Mutating a minibinder against an RNA polymerase alpha C-terminal domain-containing protein

The target, from Holdemania massiliensis, was this sequence, possibly one domain of the full protein: MREVVKKQKRDGKQYAAQEAAWMKALISVSDQSFLTSVLAYVKQKQLFLQRKTVWLKQRNRSEAAEFEALLQLLNAVQSRLETHICLLEQNATASRLGRQFCRRCQERSLNLRQLSECSYFTLSDLIRIERGDYEMLDSLDIEHLIELAGLNSLEELMQD

The starting design was a 63-residue minibinder: NKEEEFRKKVEELYEKRGGASSFDELFDFFQEVADIGRELGIDADTIAEVLVIYLRRFKERRQ

Co-folded model of the target and the binder:
């Protein structure tokens, strides 16, 4: 059987276009465990390709240039993937704050409506806090949430 | 149209390869998808949409 697959040389321009498509697909994923597995693979692949590229360069093999371009792609993917995973972790932390606040208040038999009556947060604000769907809570806001929960510290609020 | 041809060629390639069972196989497949998309003049957003389909299949098989 004749090999009909032509080896296509891929250069930095083609890999840059690939990077955009790959990252758009990867950032659509919110499964942190899976993304961590992808990141681990990318790092392992980079280590292998780094050694392979050094070996090829020492022997003046022209293949080294394509693997250098692939390494550049993987470096960009690693960086952007780390950023995405970090953002997912930050969002999970914010969601945990809201859930812990609501849990602690439920332990005191207080619902969000009652809490809004005792605070500068509206009911809508508290619903957003519960969902982790808020842009920024400053330190005064967090102290207020701790007081509303009947606690003395953020550590007590976040404790399971 | 070009987009329909793209999606069909990508699925045919996936089936001929027997799917993807490792990250190596998946990333090699993604490179070939990008090559097909370039040959047909498919924009990057469409290529990404197709990649999402196969990324999801791969993720589901691992779980």

The site was mostly helical. On the target, Ala21, Trp22, Ala25, Leu26, Val29, Phe34, Val38 and Tyr41 formed a largely nonpolar surface, with Arg10, Lys24, Asp31 and Lys45 supplying charges. The binder met it with its second and third helices. All structures and binding outcomes here were computed, and none was measured.

Each design was made from, and compared with, the best one so far, called the template. Mutations are always in the binder, and target residues are labelled as such.

1. Val52 to Thr changed a third-helix residue that rested on target Ala25. Its predicted effect was to strengthen binding, and this design became the template. Thr kept the same contact. It is about the size of Val, so its hydroxyl may have suited a spot near the target's polar Lys24 and Ser28, though no new hydrogen bond appeared to explain the gain.

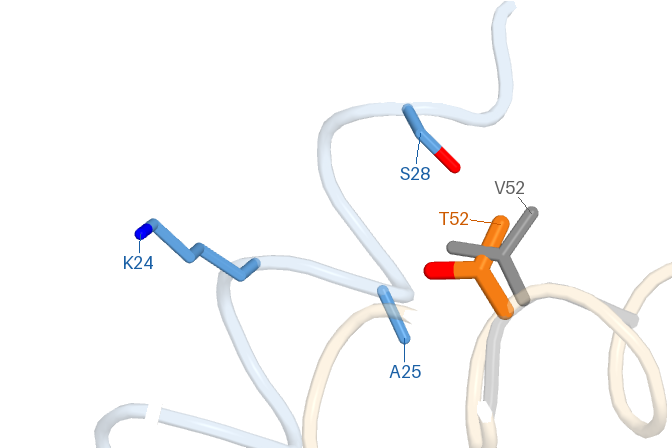
Val52 to Thr beside target Lys24, Ala25 and Ser28, with the old side chain gray, the new one orange and target residues blue. These views use one predicted model apiece and draw its polar contacts as dashes; some don't hold up in repeat predictions, and the text doesn't count them.

2. Ala48 to Gly removed a methyl group that sat against target Ala21 and Lys24. Under this variant, interaction with the target was predicted to be essentially unaffected, so the template stayed. Gly only grazed the target, but binder Ala44 and Asp45 picked up packing against target Ala17 and Lys24, perhaps making up the difference.

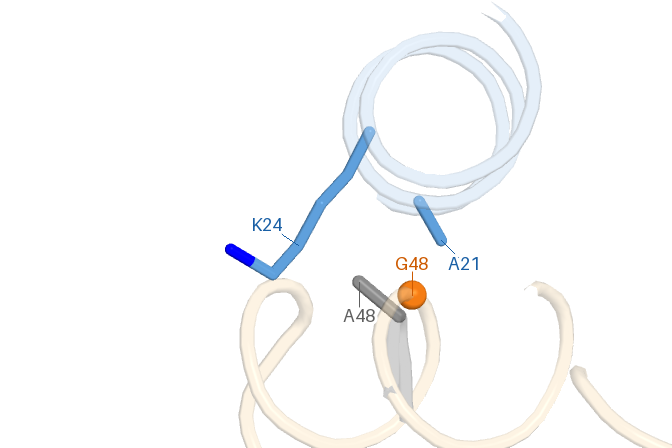
Ala48 to Gly with target Ala21 and Lys24.

3. Leu55 to Ser altered a third-helix residue nestled among target Ala25, Leu26, Val29 and Phe34. The mutant was expected to bind far less avidly than the template. Ser hardly reached any of the four, and binder Leu51 lost its contact with target Trp22. A small polar side chain probably left this hydrophobic hollow unfilled.

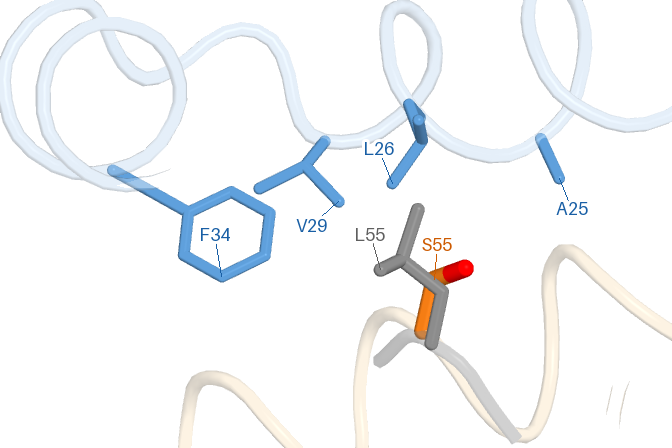
Leu55 to Ser among target Ala25, Leu26, Val29 and Phe34.

4. Glu39 to Lys, Thr52 to Ala, Arg56 to Tyr and Arg62 to Leu came together. Glu39 had no steady partner, Thr52 touched target Ala25, Arg56 hydrogen-bonded to target Ser28, including its backbone, and Arg62 lay on target Phe34. The predicted effect was to weaken binding greatly. Ala52 and Leu62 kept their contacts, while Lys39 and Tyr56 made no lasting ones, and binder Gln31 let go of target Arg10. Losing the Ser28 bonds was a plausible cause, but it was not tested alone.

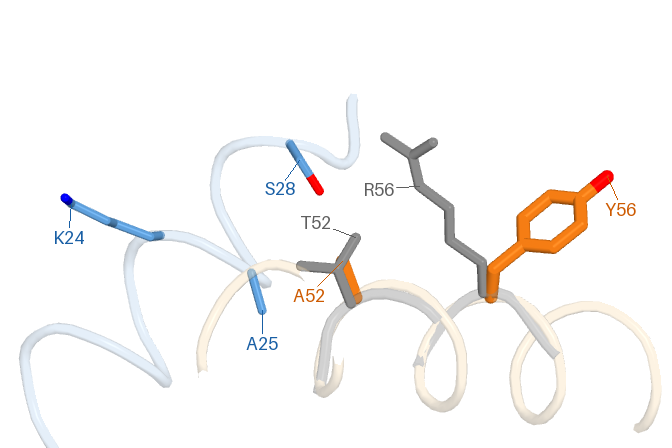
Thr52 to Ala and Arg56 to Tyr near target Lys24, Ala25 and Ser28.

5. Phe27 to Asn replaced a second-helix ring that packed against target Trp22, Val38 and Tyr41. Modelled interaction was strongly disfavoured, and no reliable bound arrangement emerged. A short amide was presumably a poor substitute for a broad nonpolar face between two target aromatics.

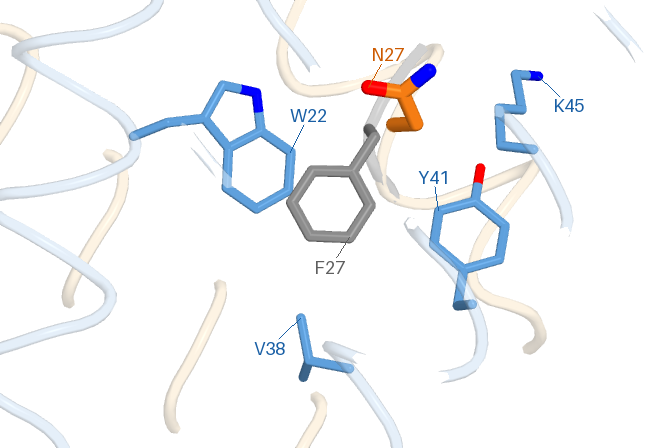
Phe27 to Asn with target Trp22, Val38, Tyr41 and Lys45.

6. This design combined Phe30 to Lys, Gln31 to Asn, Arg38 to Gln and Leu51 to Val. Phe30 and Leu51 both touched target Trp22, with Leu51 also on target Ala21. Gln31 hydrogen-bonded to target Arg10 and Tyr15, and Arg38 leaned on target Gln14. The mutant was predicted to bind much less avidly and could not be placed with confidence. Adding a charge and shortening a hydrophobic side chain around the tryptophan may both have hurt.

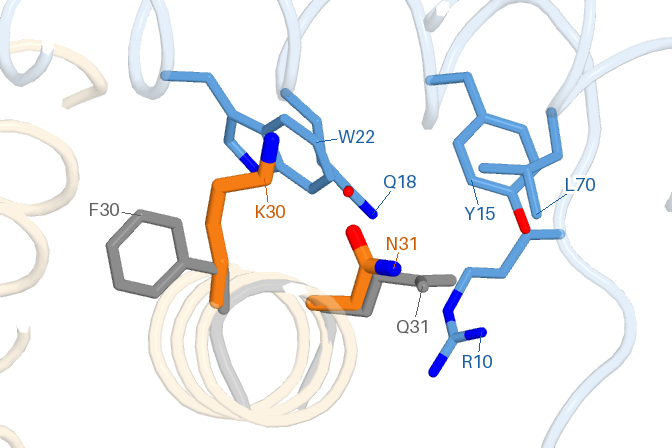
Gln31 to Asn and Phe30 to Lys, overlaid on the template's pose, near target Arg10, Tyr15, Gln18 and Trp22.

7. Next were Phe23 to Ser, Glu32 to Arg, Arg56 to Thr and Lys59 to Met. Phe23 covered target Phe34, Ser37, Val38 and Tyr41, and Glu32 brushed target Arg10. Arg56 held target Ser28, while Lys59 lay across target Val29 and Phe34. The computed effect was to weaken binding sharply, leaving the docking uncertain. Removing the well-packed Phe23 ring was an obvious suspect, though the other mutations could have contributed.

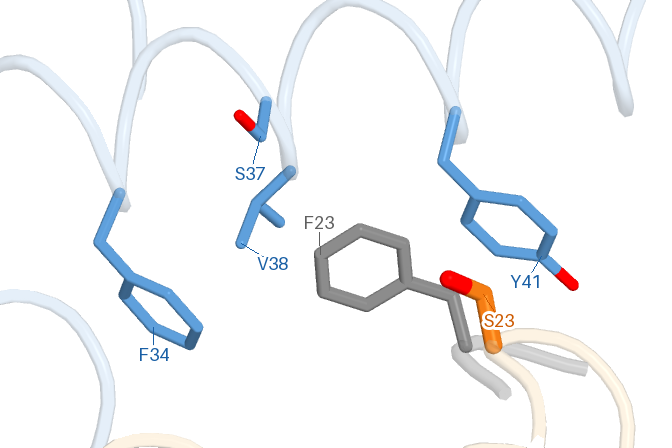
Phe23 to Ser, overlaid on the template's pose, with target Phe34, Ser37, Val38 and Tyr41.

8. Asp24 to Glu, Leu51 to Gln, Leu55 to Phe and Lys59 to Met were made at once. Asp24 had a hydrogen bond to target Tyr41 and a salt bridge to target Lys45, and the other three lined the target's nonpolar stretch from Ala21 to Phe34. Interaction was predicted to be heavily disfavoured, with no trustworthy complex. Gln may have been too polar beside target Trp22, or Phe too bulky for the hollow that Leu55 had filled.

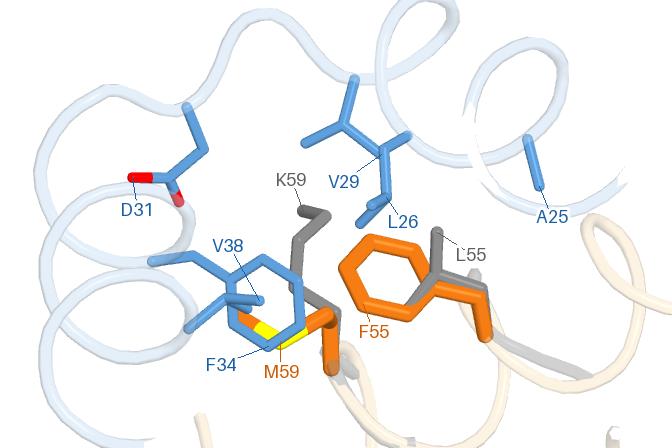
Leu55 to Phe and Lys59 to Met, overlaid on the template's pose, near target Ala25, Leu26, Val29, Asp31 and Phe34.

9. This design carried Phe23 to Thr, Phe30 to Ile, Arg56 to Glu and Lys59 to Tyr. The old residues' partners on the target included Tyr41, Trp22, Ser28 and Val29, respectively. It was expected to bind far less avidly, and its position on the target was unresolved. Two rings had given way to smaller branched side chains, which likely cost packing, but no single mutation could be blamed.

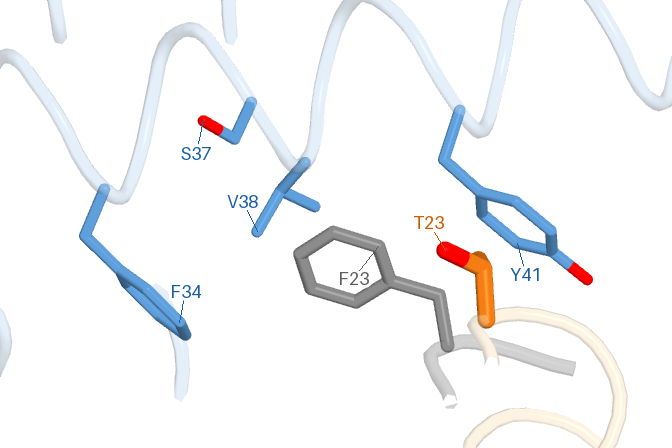
Phe23 to Thr, overlaid on the template's pose, with target Phe34, Ser37, Val38 and Tyr41.

10. Phe27 to Tyr, Gln31 to Met, Leu51 to Glu and Arg56 to Lys followed. Phe27 and Leu51 flanked target Trp22, while Gln31 and Arg56 bonded to target Arg10, Tyr15 and Ser28. The predicted effect was to weaken binding severely, again without a dependable pose. Burying a carboxylate at position 51 would probably be costly, so this said little about whether Tyr alone would fit at 27.

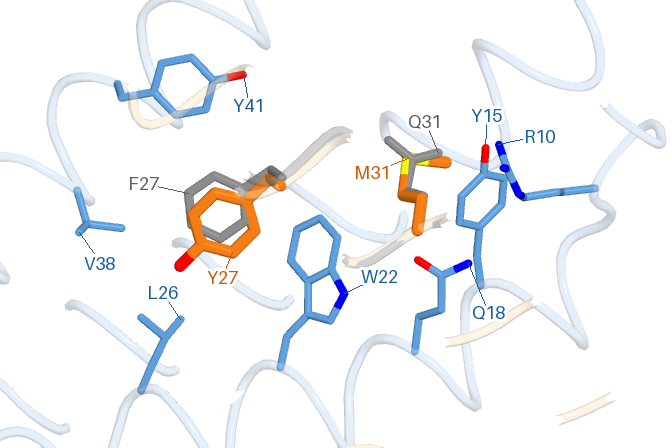
Phe27 to Tyr and Gln31 to Met, overlaid on the template's pose, near target Arg10, Tyr15, Trp22, Val38 and Tyr41.

11. Phe27 to Val returned to the ring that touched target Trp22, Val38 and Tyr41. Interaction was computed to be strongly disfavoured. Val still met target Trp22 and Tyr41 but no longer reached Val38, and binder Gln31 lost its hydrogen bonds. Taken with the Asn mutant, this suggested that the position needed size as well as hydrophobicity.

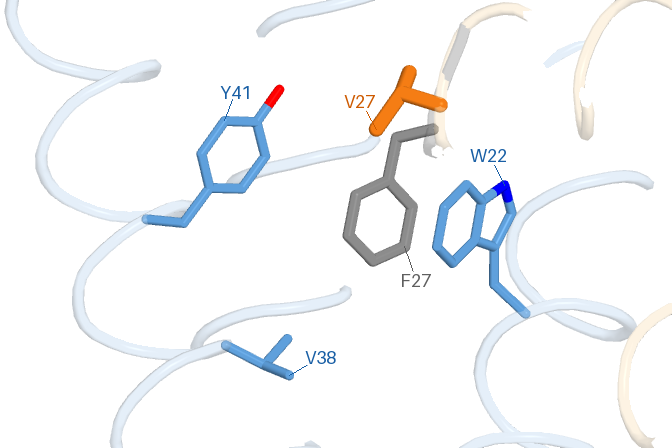
Phe27 to Val with target Trp22, Val38 and Tyr41.

12. Ala34 to Ser, Ala48 to Gly, Thr52 to Ala and Arg56 to His were combined. On the target, Ala34 touched Gln18, Ala48 touched Ala21 and Lys24, Thr52 touched Ala25, and Arg56 bonded to Ser28. The mutant was predicted to bind more avidly and became the template, carrying all four mutations forward. Ser34 added a hydrogen bond to target Trp22. His56 gave up the backbone bond but still bonded to target Ser28 and gained packing on target Val29. Gly48 and Ala52 may have let the helices sit snugly, although Gly48 alone had been neutral. The credit belonged to the set.

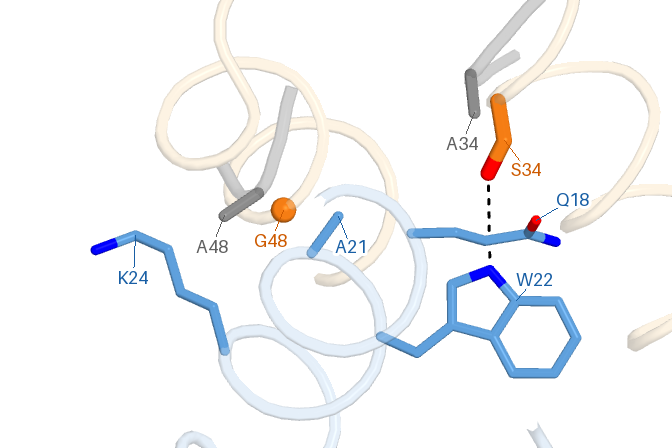
Ala48 to Gly and Ala34 to Ser with target Gln18, Ala21, Trp22 and Lys24.

13. Gly48 to Leu put a side chain where the binder had only skimmed target Ala21, Lys24 and Ala25. Its modelled effect was to weaken binding drastically, and no confident placement was found. Since Ala and Gly had both fitted, the likely explanation was too little room between the helices for Leu.

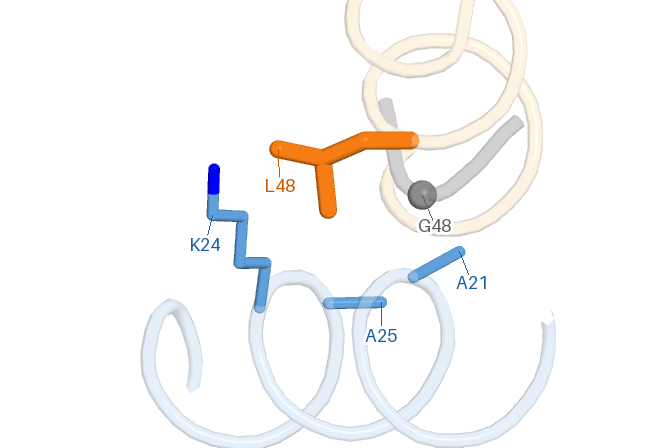
Gly48 to Leu facing target Ala21, Lys24 and Ala25.

14. Phe27 to Ala, Ala44 to Thr, Phe58 to Leu and Lys59 to Arg came next. Phe27 spanned target Trp22, Val38 and Tyr41, Ala44 touched target Ala17, and Phe58 and Lys59 both met target Phe34. Predicted interaction was greatly disfavoured. Thr44 added contacts with target Ala20 and Ala21, and Arg59 formed a salt bridge to target Asp31. However, Ala27 reached only target Tyr41 and Leu58 had no steady partner, so lost aromatic packing probably outweighed those additions.

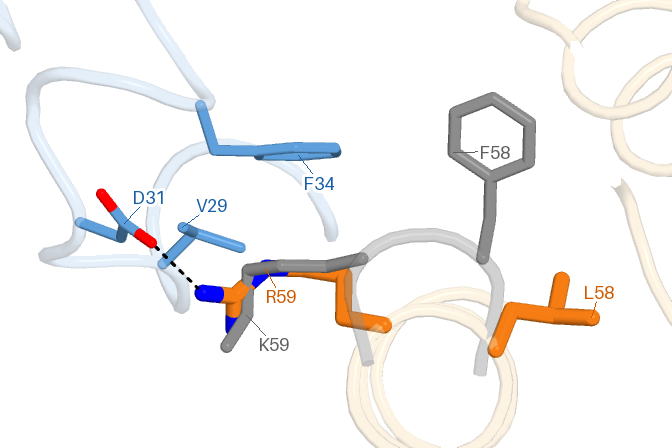
Lys59 to Arg and Phe58 to Leu near target Val29, Asp31 and Phe34.

15. Lys59 to Arg was then made alone, at the residue lying over target Val29 and Phe34. The mutant was expected to bind about as well as the template, which was retained. Arg kept the target's Phe34 and traded its Val29 for a salt bridge to Asp31. Exposed salt bridges compete with water, which may explain why this one bought nothing.

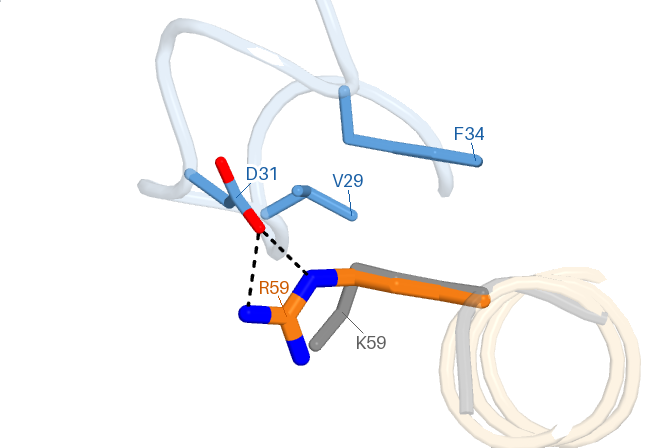
Lys59 to Arg with target Val29, Asp31 and Phe34.

16. Asp24 to Ser, Phe30 to His, Glu39 to Pro and Lys59 to Arg were made together. On the target, Asp24 bonded to Tyr41 and Lys45, Phe30 packed against Trp22, and Lys59 against Val29 and Phe34, while Glu39 had no regular contact. The predicted effect was to weaken binding. Ser24 lost both polar bonds, and although His30 stayed on target Trp22, binder Ser34 no longer bonded to it. Pro39 may also have strained its helix. Arg59 again paired with target Asp31 and, being neutral alone, was the least likely cause.

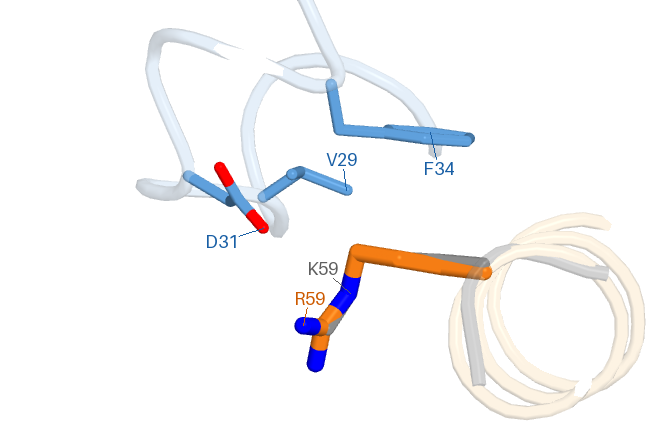
Lys59 to Arg near target Val29, Asp31 and Phe34.

The best overall was design 12, with Ser34, Gly48, Ala52 and His56, the Ala having replaced the Thr from design 1. It had a confidently modelled interface and was predicted to bind far better than the starting design.

Its sequence was: NKEEEFRKKVEELYEKRGGASSFDELFDFFQEVSDIGRELGIDADTIGEVLAIYLHRFKERRQ

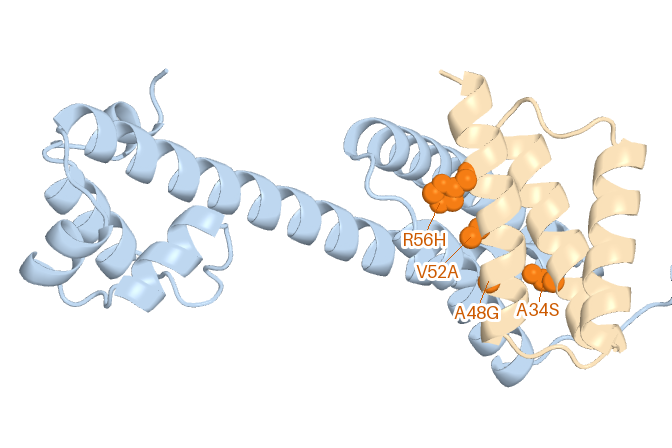
The final complex, with the target pale blue, the binder pale orange and side chains that differ from the start as orange spheres.

For this target, the predictions favoured a well-filled hydrophobic centre. The clearest cases were binder Phe27 against target Trp22, Val38 and Tyr41, and binder Leu55 in the hollow beside target Leu26 and Phe34. Binder Phe23, Phe30, Leu51 and Phe58 also looked worth keeping, though they were only changed in combinations. Facing target Ala21 and Ala25, small residues were preferred: Gly or Ala at binder position 48, and Thr or, in the best combination, Ala at 52.

Around that centre, the favoured design placed polar groups on specific partners, with binder Asp24 on target Tyr41 and Lys45, binder Ser34 on target Trp22, and binder His56 on target Ser28. Either Lys or Arg served at binder position 59. The predictions argued against shrinking the central hydrophobic side chains, making them polar or charged, or adding bulk at position 48.